The target is a DUF1033 family protein.

Target sequence: MYRVVTMYGTDEPWWFFDGWKEDIVSVDEFDDFYKALKYYKKEWFEMAENYKEFTSKSGLQTAFWKNGDEEWCEDCVGYLQRYHSIALLEDWHAIPLEKKRSGYSKKSGELPERFCSMKTEN

Starting nanobody, numbered sequentially along the chain: EVQLVESGGGLVQPGGSLTLSCAASGFTFGPYPMAWYRQAPGKKRELVAGVSIKRRTLYMDSVKGRFTISRDNAKNSVYLQMNSLRAEDTAVYYCAAYVSSSDIEEYWGQGTLVTVSS

The two are predicted to dock like this:
């Protein structure tokens, strides 16, 4: 079973921290890897029309963002970048090494803004 | 410059416990995801545990229930509590931080040796 998932949250899609599925916005299931890959590419290009900034990995995981799409984090006393992400999964895991696609390793030229406690002029 | 300083490694008997610490410093930047990796001689470096800025965690299967990762955001530090240690946990443990001056850049400490032996 292959899944193409979209996510929205403050973690990039390649971490799989506990609770990561809470960030899932949509899931599309496929019994064929190449059907899933075709769907991933379609969704990728649609996402790229809306968000210029991204990091795409050979593991078929991409984080997209807009600068300024942030949330306040009280515990870290700063802002966290939010990501709109897409991933192709085998079952609920990252794809195996043999299915990785080096041609999908790419990033935009701009990086997310850094998070600081507070801006001060001291 | 980013600096990662690991501490807490040493020799411990099987079944024993050890706490590793890692302090990150040298930036005006806020905290980021942090992780512990390990490498035994002749083996590939492997992810042991990770913690997000919001304290979501991940663990490799062989350490679940025995190891606990935590972070102190005020000190920009990460900790690894290792309990019920086994001989196969013997390795050099590395702290890693993912710093946003470049989202794909990883920074590594020098490592701290953990030896589990009777």
């Amino acid at each position: 079973m292959y899944r193409v998932v979209t996510m929205y949250g403050t973690d990039e899609p390649w971490w799989f921290f506990d609770g990561w599925k809470e960030d899932i916005v949509s899931v599309d299931e496929f019994d064929d890897f190449y059907k899933a890959l075709k769907y991933y590419k379609k969704e990728w290009f649609e996402m790229a029309e809306n968000y210029k900034e991204f990091t795409s990995k050979s593991g078929l995981q991409t984080a997209f963002w807009k600068n300024g799409d942030e949330e306040w984090c009280e515990d870290c006393v700063g802002y966290l970048q939010r990501y709109h992400s897409i991933a192709l999964l085998e079952d609920w895991h990252a794809i195996p090494l043999e299915k990785k696609r080096s041609g999908y390793s790419k990033k935009s030229g701009e990086l997310p803004e850094r998070f600081c406690s507070m801006k001060t002029e001291n | 410059e980013v600096q990662l300083v690991e501490s807490g490694g040493g020799l411990v008997q099987p079944g024993g416990s050890l706490t590793l610490s890692c302090a990150a410093s040298g930036f005006t930047f806020g905290p980021y995801p942090m992780a512990w990796y390990r490498q035994a001689p002749g083996k590939k470096r492997e992810l042991v545990a990770g913690v997000s800025i919001k304290r979501r965690t991940l663990y490799m299967d062989s350490v679940k229930g025995r190891f606990t990762i935590s972070r102190d955001n005020a000190k920009n530090s990460v900790y690894l509590q290792m309990n019920s240690l086994r001989a196969e946990d013997t390795a050099v443990y590395y702290c890693a931080a993912y710093v946003s001056s470049s989202d794909i850049e990883e920074y590594w400490g020098q490592g701290t040796l953990v030896t589990v032996s009777s």

Every structure and outcome here reflects how a prediction model sees the interface, and none is a laboratory measurement.

## Design 1: positions 30, 56 and 100

Q: What happens when the binder changes Gly30 to Ser, Arg56 to Asp and Ser100 to Gly? Arg56, in CDR2, forms salt bridges with target Asp11, Glu22 and Asp23 and rests against Phe17 and Asp18. Gly30 in CDR1 has no stable partner, and Ser100 in CDR3 grazes target Leu111.

A: The design ranks far below the start, and the model cannot place it reliably. Putting a negative charge among acidic residues is the likeliest cause, though the other substitutions may contribute.

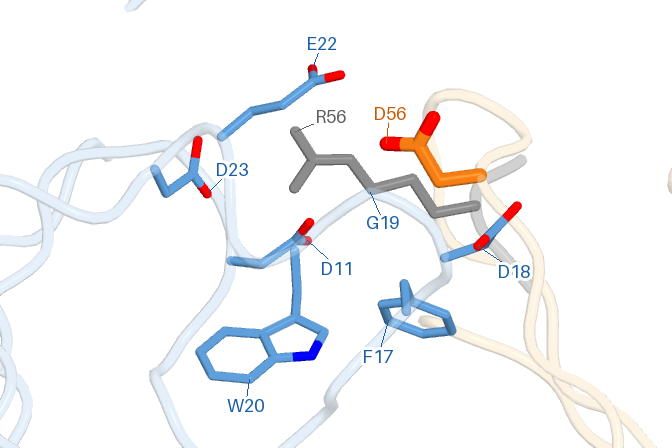
Arg56 to Asp, with the old side chain gray, the new one orange, and target residues including Asp11, Glu22 and Asp23 blue. Here and below, any dashes link polar atoms that lie close in one sampled model; only those that persist from model to model count as bonds in the text.

## Design 2: position 56

Q: Can Arg56 to Asn, a neutral polar replacement, serve the same acidic patch?

A: Predicted affinity is lower than for the start. The binder shifts, and Asn56 keeps only the contact with target Phe17. Losing the salt bridges appears costly even without adding a repelling charge.

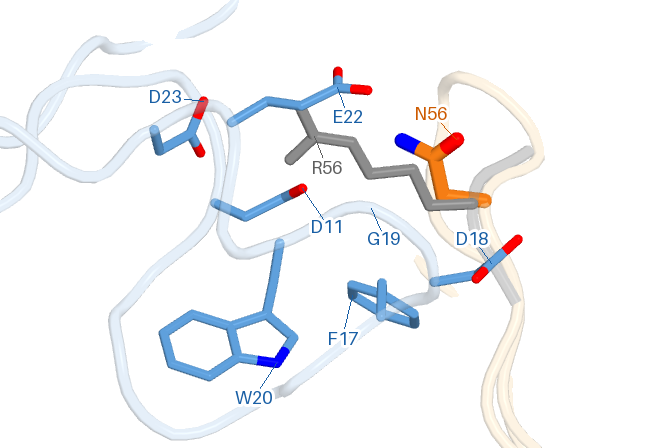
Arg56 to Asn beside target Asp11, Phe17, Glu22 and Asp23.

## Design 3: position 52

Q: Ser52 in CDR2 lies against target Phe17. What does Ser52 to Phe do?

A: By the model, binding becomes far less likely, and no dependable arrangement emerges. Aromatic rings can stack, but this spot probably lacks room for another.

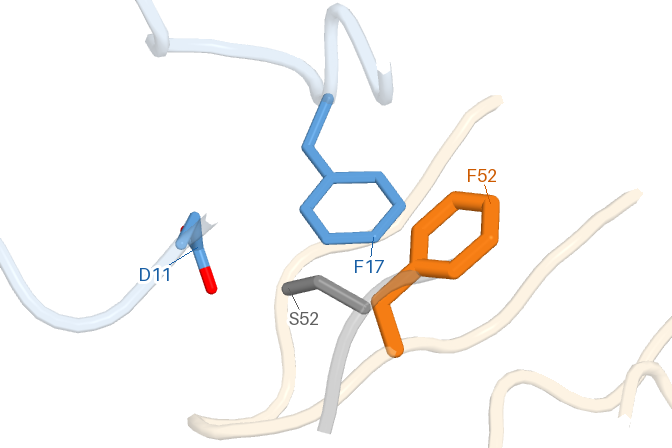
Ser52 to Phe with target Asp11 and Phe17.

## Design 4: positions 53, 101 and 102

Q: How do Ile53 to Phe, Ser101 to Trp and Ser102 to Gln fare? Ile53 in CDR2 contacts target Cys76 and Leu80. Both CDR3 serines skim target Leu111, and Ser102 also brushes Lys107.

A: They are predicted to be tolerated without gain, so the start remains the running best. Phe53 keeps the same partners, Trp101 meets target Trp14, and Gln102 stays peripheral. The binder moves, losing the contact of its Pro31 with target Cys76 and the hydrogen bond from framework Asn73 to target Asp75. Gains and losses may cancel.

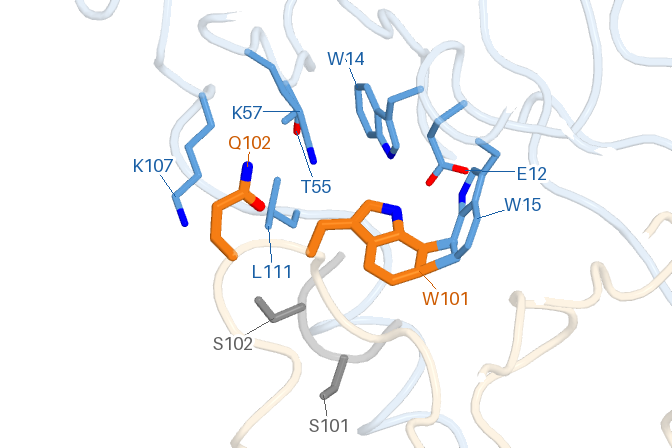
Ser101 to Trp and Ser102 to Gln near target Trp14, Lys57, Lys107 and Leu111, with the old binder overlaid on the new pose.

## Design 5: positions 50, 101 and 103

Q: Gly50 in CDR2, and Ser101 and Asp103 in CDR3, only just reach target Phe17, Leu111 and Trp65, respectively. What follows from Gly50 to Trp, Ser101 to Leu and Asp103 to Arg?

A: The combination is predicted to be severely damaging, leaving no credible complex. All the side chains grow, so crowding is plausible, but none can be singled out.

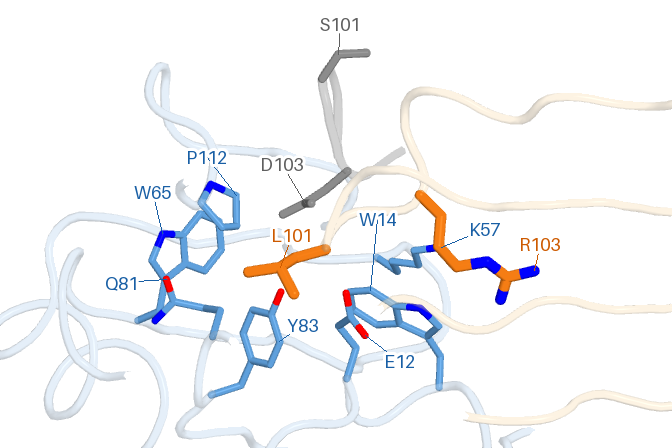
Ser101 to Leu and Asp103 to Arg, overlaid on the earlier pose near target Trp14, Trp65 and Tyr83.

## Design 6: position 31

Q: Pro31 in CDR1 sits against target Cys76. How does Pro31 to Tyr compare?

A: The modelled interaction gets weaker. Tyr31 leans on target Arg114 instead, and the repositioned binder loses Asn73's hydrogen bond to target Asp75. The new contact apparently does not repay those losses.

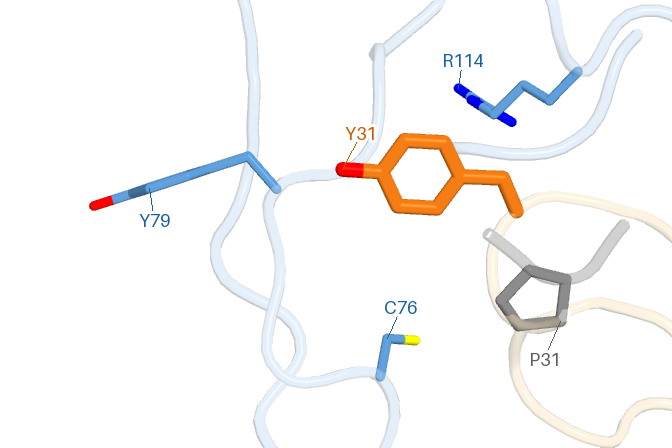
Pro31 to Tyr among target Cys76, Tyr79 and Arg114.

## Design 7: positions 54, 58 and 102

Q: What about Lys54 to Thr, Leu58 to Phe and Ser102 to Asp? In CDR2, Lys54 forms a salt bridge with target Glu71 and contacts Leu80, while Leu58 lies against target Trp15 and Phe17. Ser102 brushes target Lys107 and Leu111.

A: This design ranks much lower, and its placement is uncertain. Threonine cannot supply the salt bridge and phenylalanine may crowd the target's rings, but these effects cannot be separated from that of Asp102.

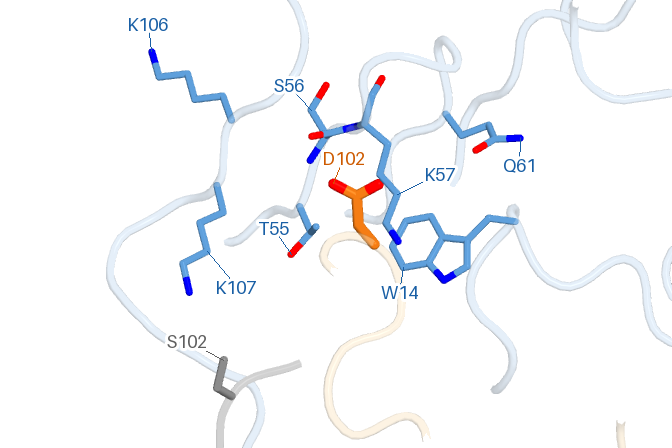
Ser102 to Asp, overlaid on the earlier pose near target Lys57, Lys106 and Lys107.

## Design 8: positions 32 and 58

Q: Tyr32 in CDR1 grazes target Arg114 and Phe115, and Leu58 contacts target Trp15 and Phe17. What do Tyr32 to Val and Leu58 to Thr bring?

A: Predicted affinity is lower. Val32 finds no lasting partner. Thr58 keeps target Phe17 and hydrogen-bonds to the backbone of Phe16, but gives up Trp15. Binder Pro31 and Asn73 also lose their contacts, and together these losses may outweigh the new bond.

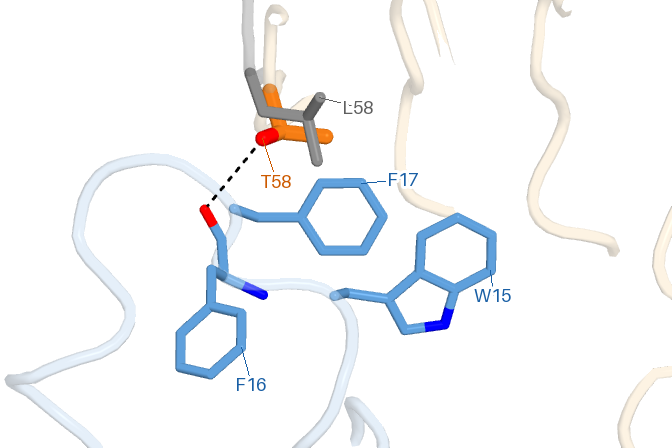
Leu58 to Thr beside target Trp15, Phe16 and Phe17.

## Design 9: position 50

Q: Binder Gly50 has no side chain and scarcely reaches target Phe17. What is the effect of Gly50 to Met?

A: It is predicted to be advantageous, and this design becomes the running best. Met50 settles against target Trp15 and Phe17, suggesting that its flexible, nonpolar chain fills a gap. As the binder shifts, Tyr32 gains packing with target Arg114 and Asn73 with target Asp75, while Pro31 eases away from target Cys76 and Leu58 from target Phe17.

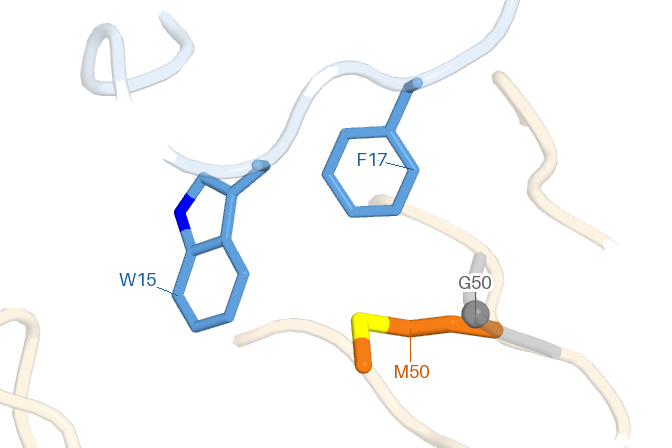
Gly50 to Met with target Trp15 and Phe17.

## Design 10: positions 29 and 55

Q: Phe29 in CDR1 skims target Arg114, Phe115 and Cys116, and Arg55 in CDR2 forms a salt bridge with target Asp75. Where do Phe29 to Thr and Arg55 to His lead?

A: The design ranks higher, and both substitutions carry forward. Thr29 rests against target Arg114, which binder Tyr32 releases, and His55 hydrogen-bonds to target Asp75. In the adjusted pose, Asn73 also reaches target Cys76. A better local fit may compensate for the salt bridge, though neither substitution is tested alone.

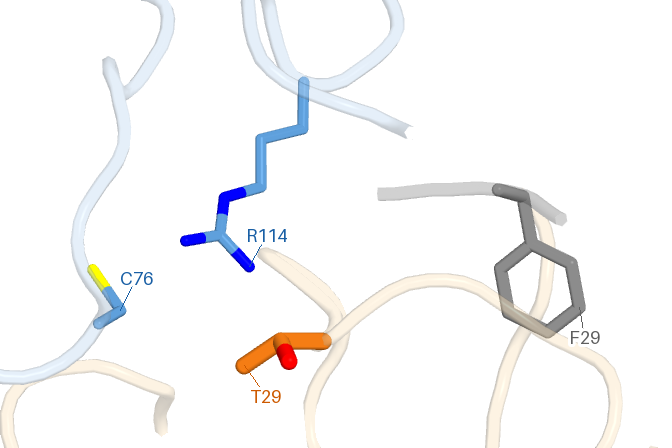
Phe29 to Thr near target Cys76 and Arg114, with the old binder overlaid on the new pose.

## Design 11: positions 30 and 31

Q: Binder Gly30 still lacks a regular partner, and Pro31 now only brushes target Leu80. How does CDR1 take Gly30 to Asp and Pro31 to Gln?

A: The nanobody is much less likely to bind, by the model, which finds no convincing placement. The sparse earlier contacts do not explain this. Glycine and proline have unusual backbone preferences and may maintain the loop's shape.

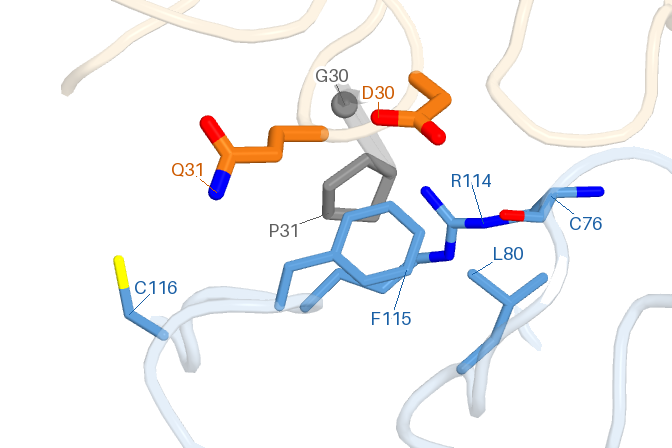
Gly30 to Asp and Pro31 to Gln near target Cys76, Leu80 and Arg114.

## Design 12: positions 32, 100 and 104

Q: What comes of Tyr32 to Gly, Ser100 to Phe and Ile104 to Thr? At this stage neither Tyr32 in CDR1 nor Ile104 in CDR3 holds a contact, and Ser100 grazes target Leu111.

A: Predicted affinity is higher, and all three join the running best. The binder moves, yet Phe100 only skims target Glu12, Leu80 and Tyr83, and Gly32 and Thr104 engage nothing consistently. The contacts leave the gain unexplained; altered loop shape is one possibility.

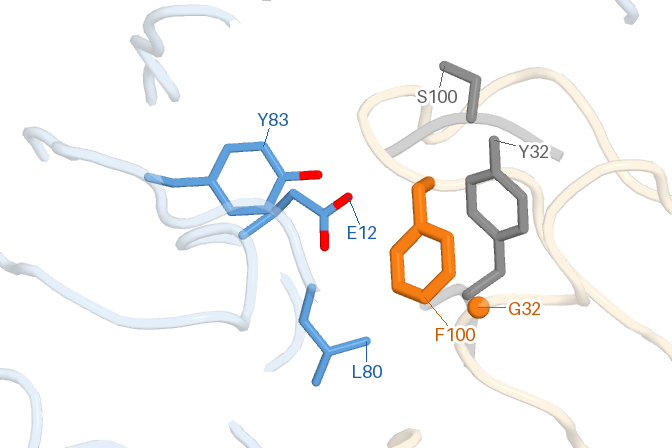
Ser100 to Phe and Tyr32 to Gly with target Glu12, Leu80 and Tyr83, the old binder overlaid on the new pose.

## Design 13: positions 56 and 105

Q: Binder Arg56 retains its salt bridges and its contact with target Phe17, and now hydrogen-bonds to the backbone of target Gly19. Glu105 in CDR3 has no stable partner. How do Arg56 to Trp and Glu105 to Ile fare?

A: The modelled interaction gets far weaker. In a shifted pose, Trp56 covers target Phe17, Asp18, Gly19 and Glu22, binder Thr57 adds a hydrogen bond to Asp18, and Ile105 stays unengaged. As in the other position 56 designs, the missing positive charge is the likely problem.

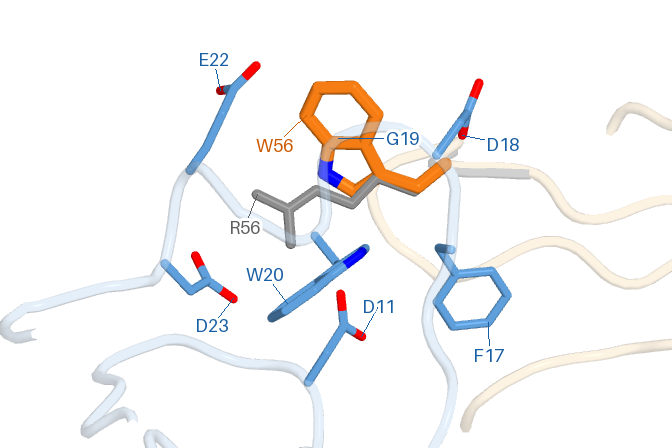
Arg56 to Trp among target Asp11, Phe17, Asp18, Gly19, Glu22 and Asp23.

## Design 14: positions 54 and 107

Q: What do Lys54 to Ile and Tyr107 to Met change? Binder Lys54 lies along target Thr10 and Leu80 and pairs with Glu71, while Tyr107 in CDR3 makes no persistent contact.

A: The design ranks lower than the running best. The binder shifts, Ile54 merely grazes target Thr10, Asp11 and Leu80, and Met107 gains no partner. Lysine probably suits this site because it offers both a long nonpolar stem and a charged tip.

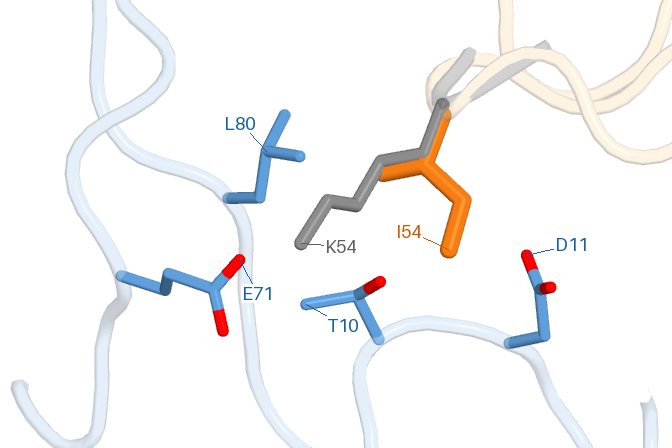
Lys54 to Ile beside target Thr10, Asp11, Glu71 and Leu80.

## Design 15: position 100

Q: Binder Phe100 lightly contacts target Glu12, Leu80 and Tyr83. What happens with Phe100 to Ala?

A: Predicted affinity is about the same, and the running best keeps Phe100. Ala100 still brushes target Glu12 and Tyr83, and binder Asp103 picks up target Thr55. The ring therefore seems unnecessary for the gain in design 12.

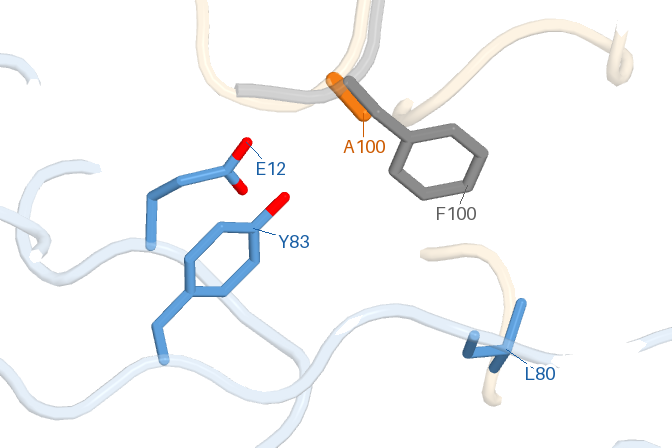
Phe100 to Ala near target Glu12, Leu80 and Tyr83.

## Design 16: positions 50, 58 and 104

Q: Binder Met50 rests against target Trp15 and Phe17, Leu58 now just skims those residues and Phe16, and Thr104 is unengaged. What results from Met50 to Gly, Leu58 to Asn and Thr104 to Ile?

A: The ranking hardly changes, and nothing carries forward. Gly50 only grazes target Phe17, while Asn58 contacts it and hydrogen-bonds to the backbone of Trp15. Ile104 nestles against target Glu12, Trp14 and Tyr83. The binder shifts, bringing Ala35 to target Trp15 and Phe100 to target Trp65 and Gln81, while its Pro33 and Asn73 lose some packing. These trades may balance out.

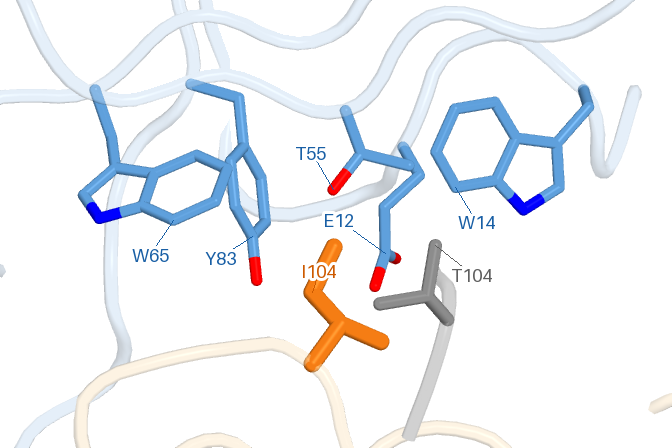
Thr104 to Ile near target Glu12, Trp14 and Tyr83, with the old binder overlaid on the new pose.

## Design 17: positions 50 and 104

Q: What if the binder keeps Leu58 and takes only Met50 to Gly, beside target Trp15 and Phe17, and Thr104 to Ile, at the unengaged CDR3 position?

A: The pair is predicted to be tolerated, leaving the running best unchanged. Again the binder shifts, Ile104 meets target Glu12, Trp14 and Tyr83, and Phe100 reaches target Trp65 and Gln81. Leu58 regains target Trp15. These contacts may offset the loss of methionine, and the similar result suggests that Asn58 makes little difference in design 16.

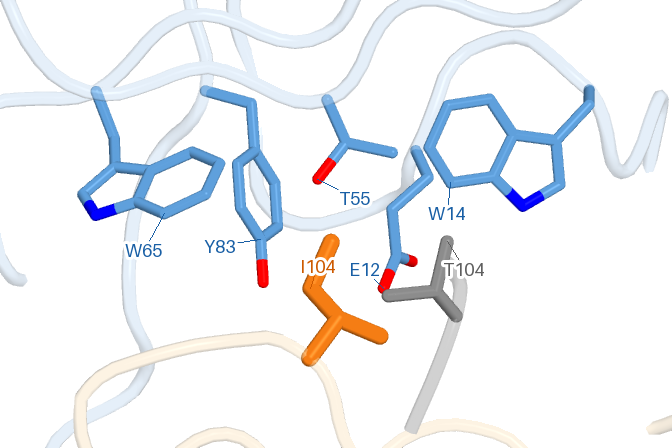
Thr104 to Ile with target Glu12, Trp14, Trp65 and Tyr83, the old binder overlaid on the new pose.

## Design 18: positions 33 and 50

Q: Pro33 in CDR1 and Met50 in CDR2 both lie against target Trp15 and Phe17. How does Pro33 to Phe combine with Met50 to Gly?

A: The pair is predicted to be highly damaging. Phe33 contacts both rings, while Gly50 scarcely reaches Phe17. Methionine's packing is lost with no new contacts elsewhere, and replacing a compact, rigid proline may add to the cost.

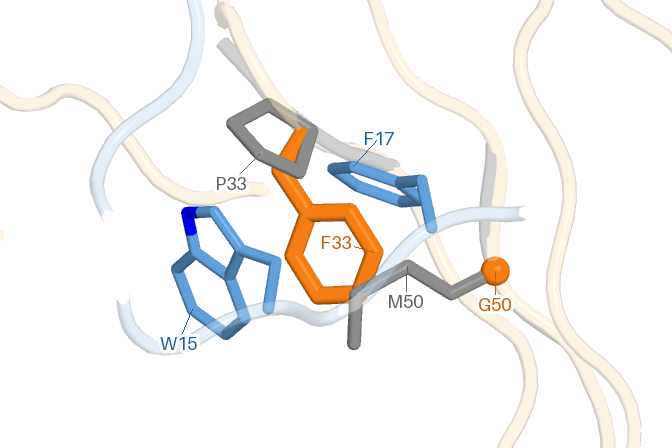
Pro33 to Phe and Met50 to Gly beside target Trp15 and Phe17.

## Design 19: position 52

Q: Binder Ser52 still sits against target Phe17. What does Ser52 to Ile do?

A: It ranks far lower, with no trustworthy placement. Isoleucine and phenylalanine each fare poorly as lone substitutions here, suggesting a need for small size, or perhaps for serine's hydroxyl.

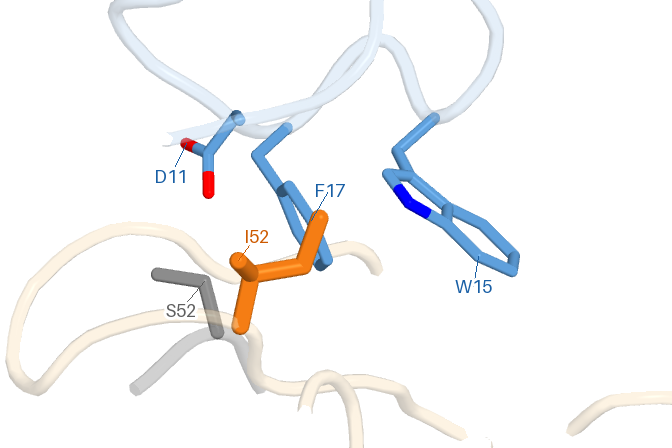
Ser52 to Ile, overlaid on the earlier pose near target Asp11, Trp15 and Phe17.

## What the predictions favor

Design 12 is the overall best and ranks far above the start. It carries Phe29 to Thr, Tyr32 to Gly, Gly50 to Met, Arg55 to His, Ser100 to Phe and Ile104 to Thr, and its interface is predicted with confidence.

Final sequence: EVQLVESGGGLVQPGGSLTLSCAASGFTTGPGPMAWYRQAPGKKRELVAMVSIKHRTLYMDSVKGRFTISRDNAKNSVYLQMNSLRAEDTAVYYCAAYVFSSDTEEYWGQGTLVTVSS

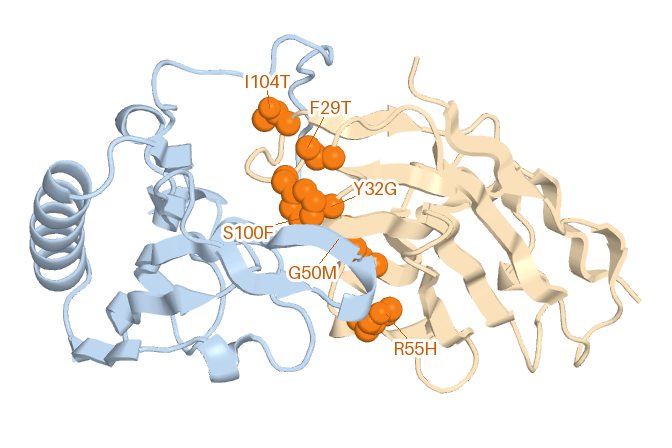
The whole final complex, with the target pale blue, the binder pale orange and side chains that differ from the start as orange spheres.

The predictions favor an interface centred on CDR2, with long, positive side chains facing the target's acids: Arg56 for Asp11, Glu22 and Asp23, and Lys54 for Glu71. Target Trp15 and Phe17 suit nonpolar cover from binder Pro33 and Met50, with Tyr98 against the former and a small Ser52 against the latter. Met50 is the only gain traced to a single substitution, although designs with Ile104 rank similarly without it.

Around this core, binder Ile53 offers a nonpolar surface to target Cys76 and Leu80, the polar His55 and Asn73 hydrogen-bond to target Asp75, and Thr57 pairs backbone to backbone with target Asp18. In CDR3, Ser101 hydrogen-bonds with target Glu12 and Tyr83 and rests against Trp65, while position 100 accepts alanine or phenylalanine.

The predictions argue against removing the positive charge at binder position 56, and probably at 54, or putting bulky nonpolar residues at 52. They also favor keeping Gly30, Pro31 and Pro33, since every design that replaces any of them ranks lower, though mostly alongside other substitutions.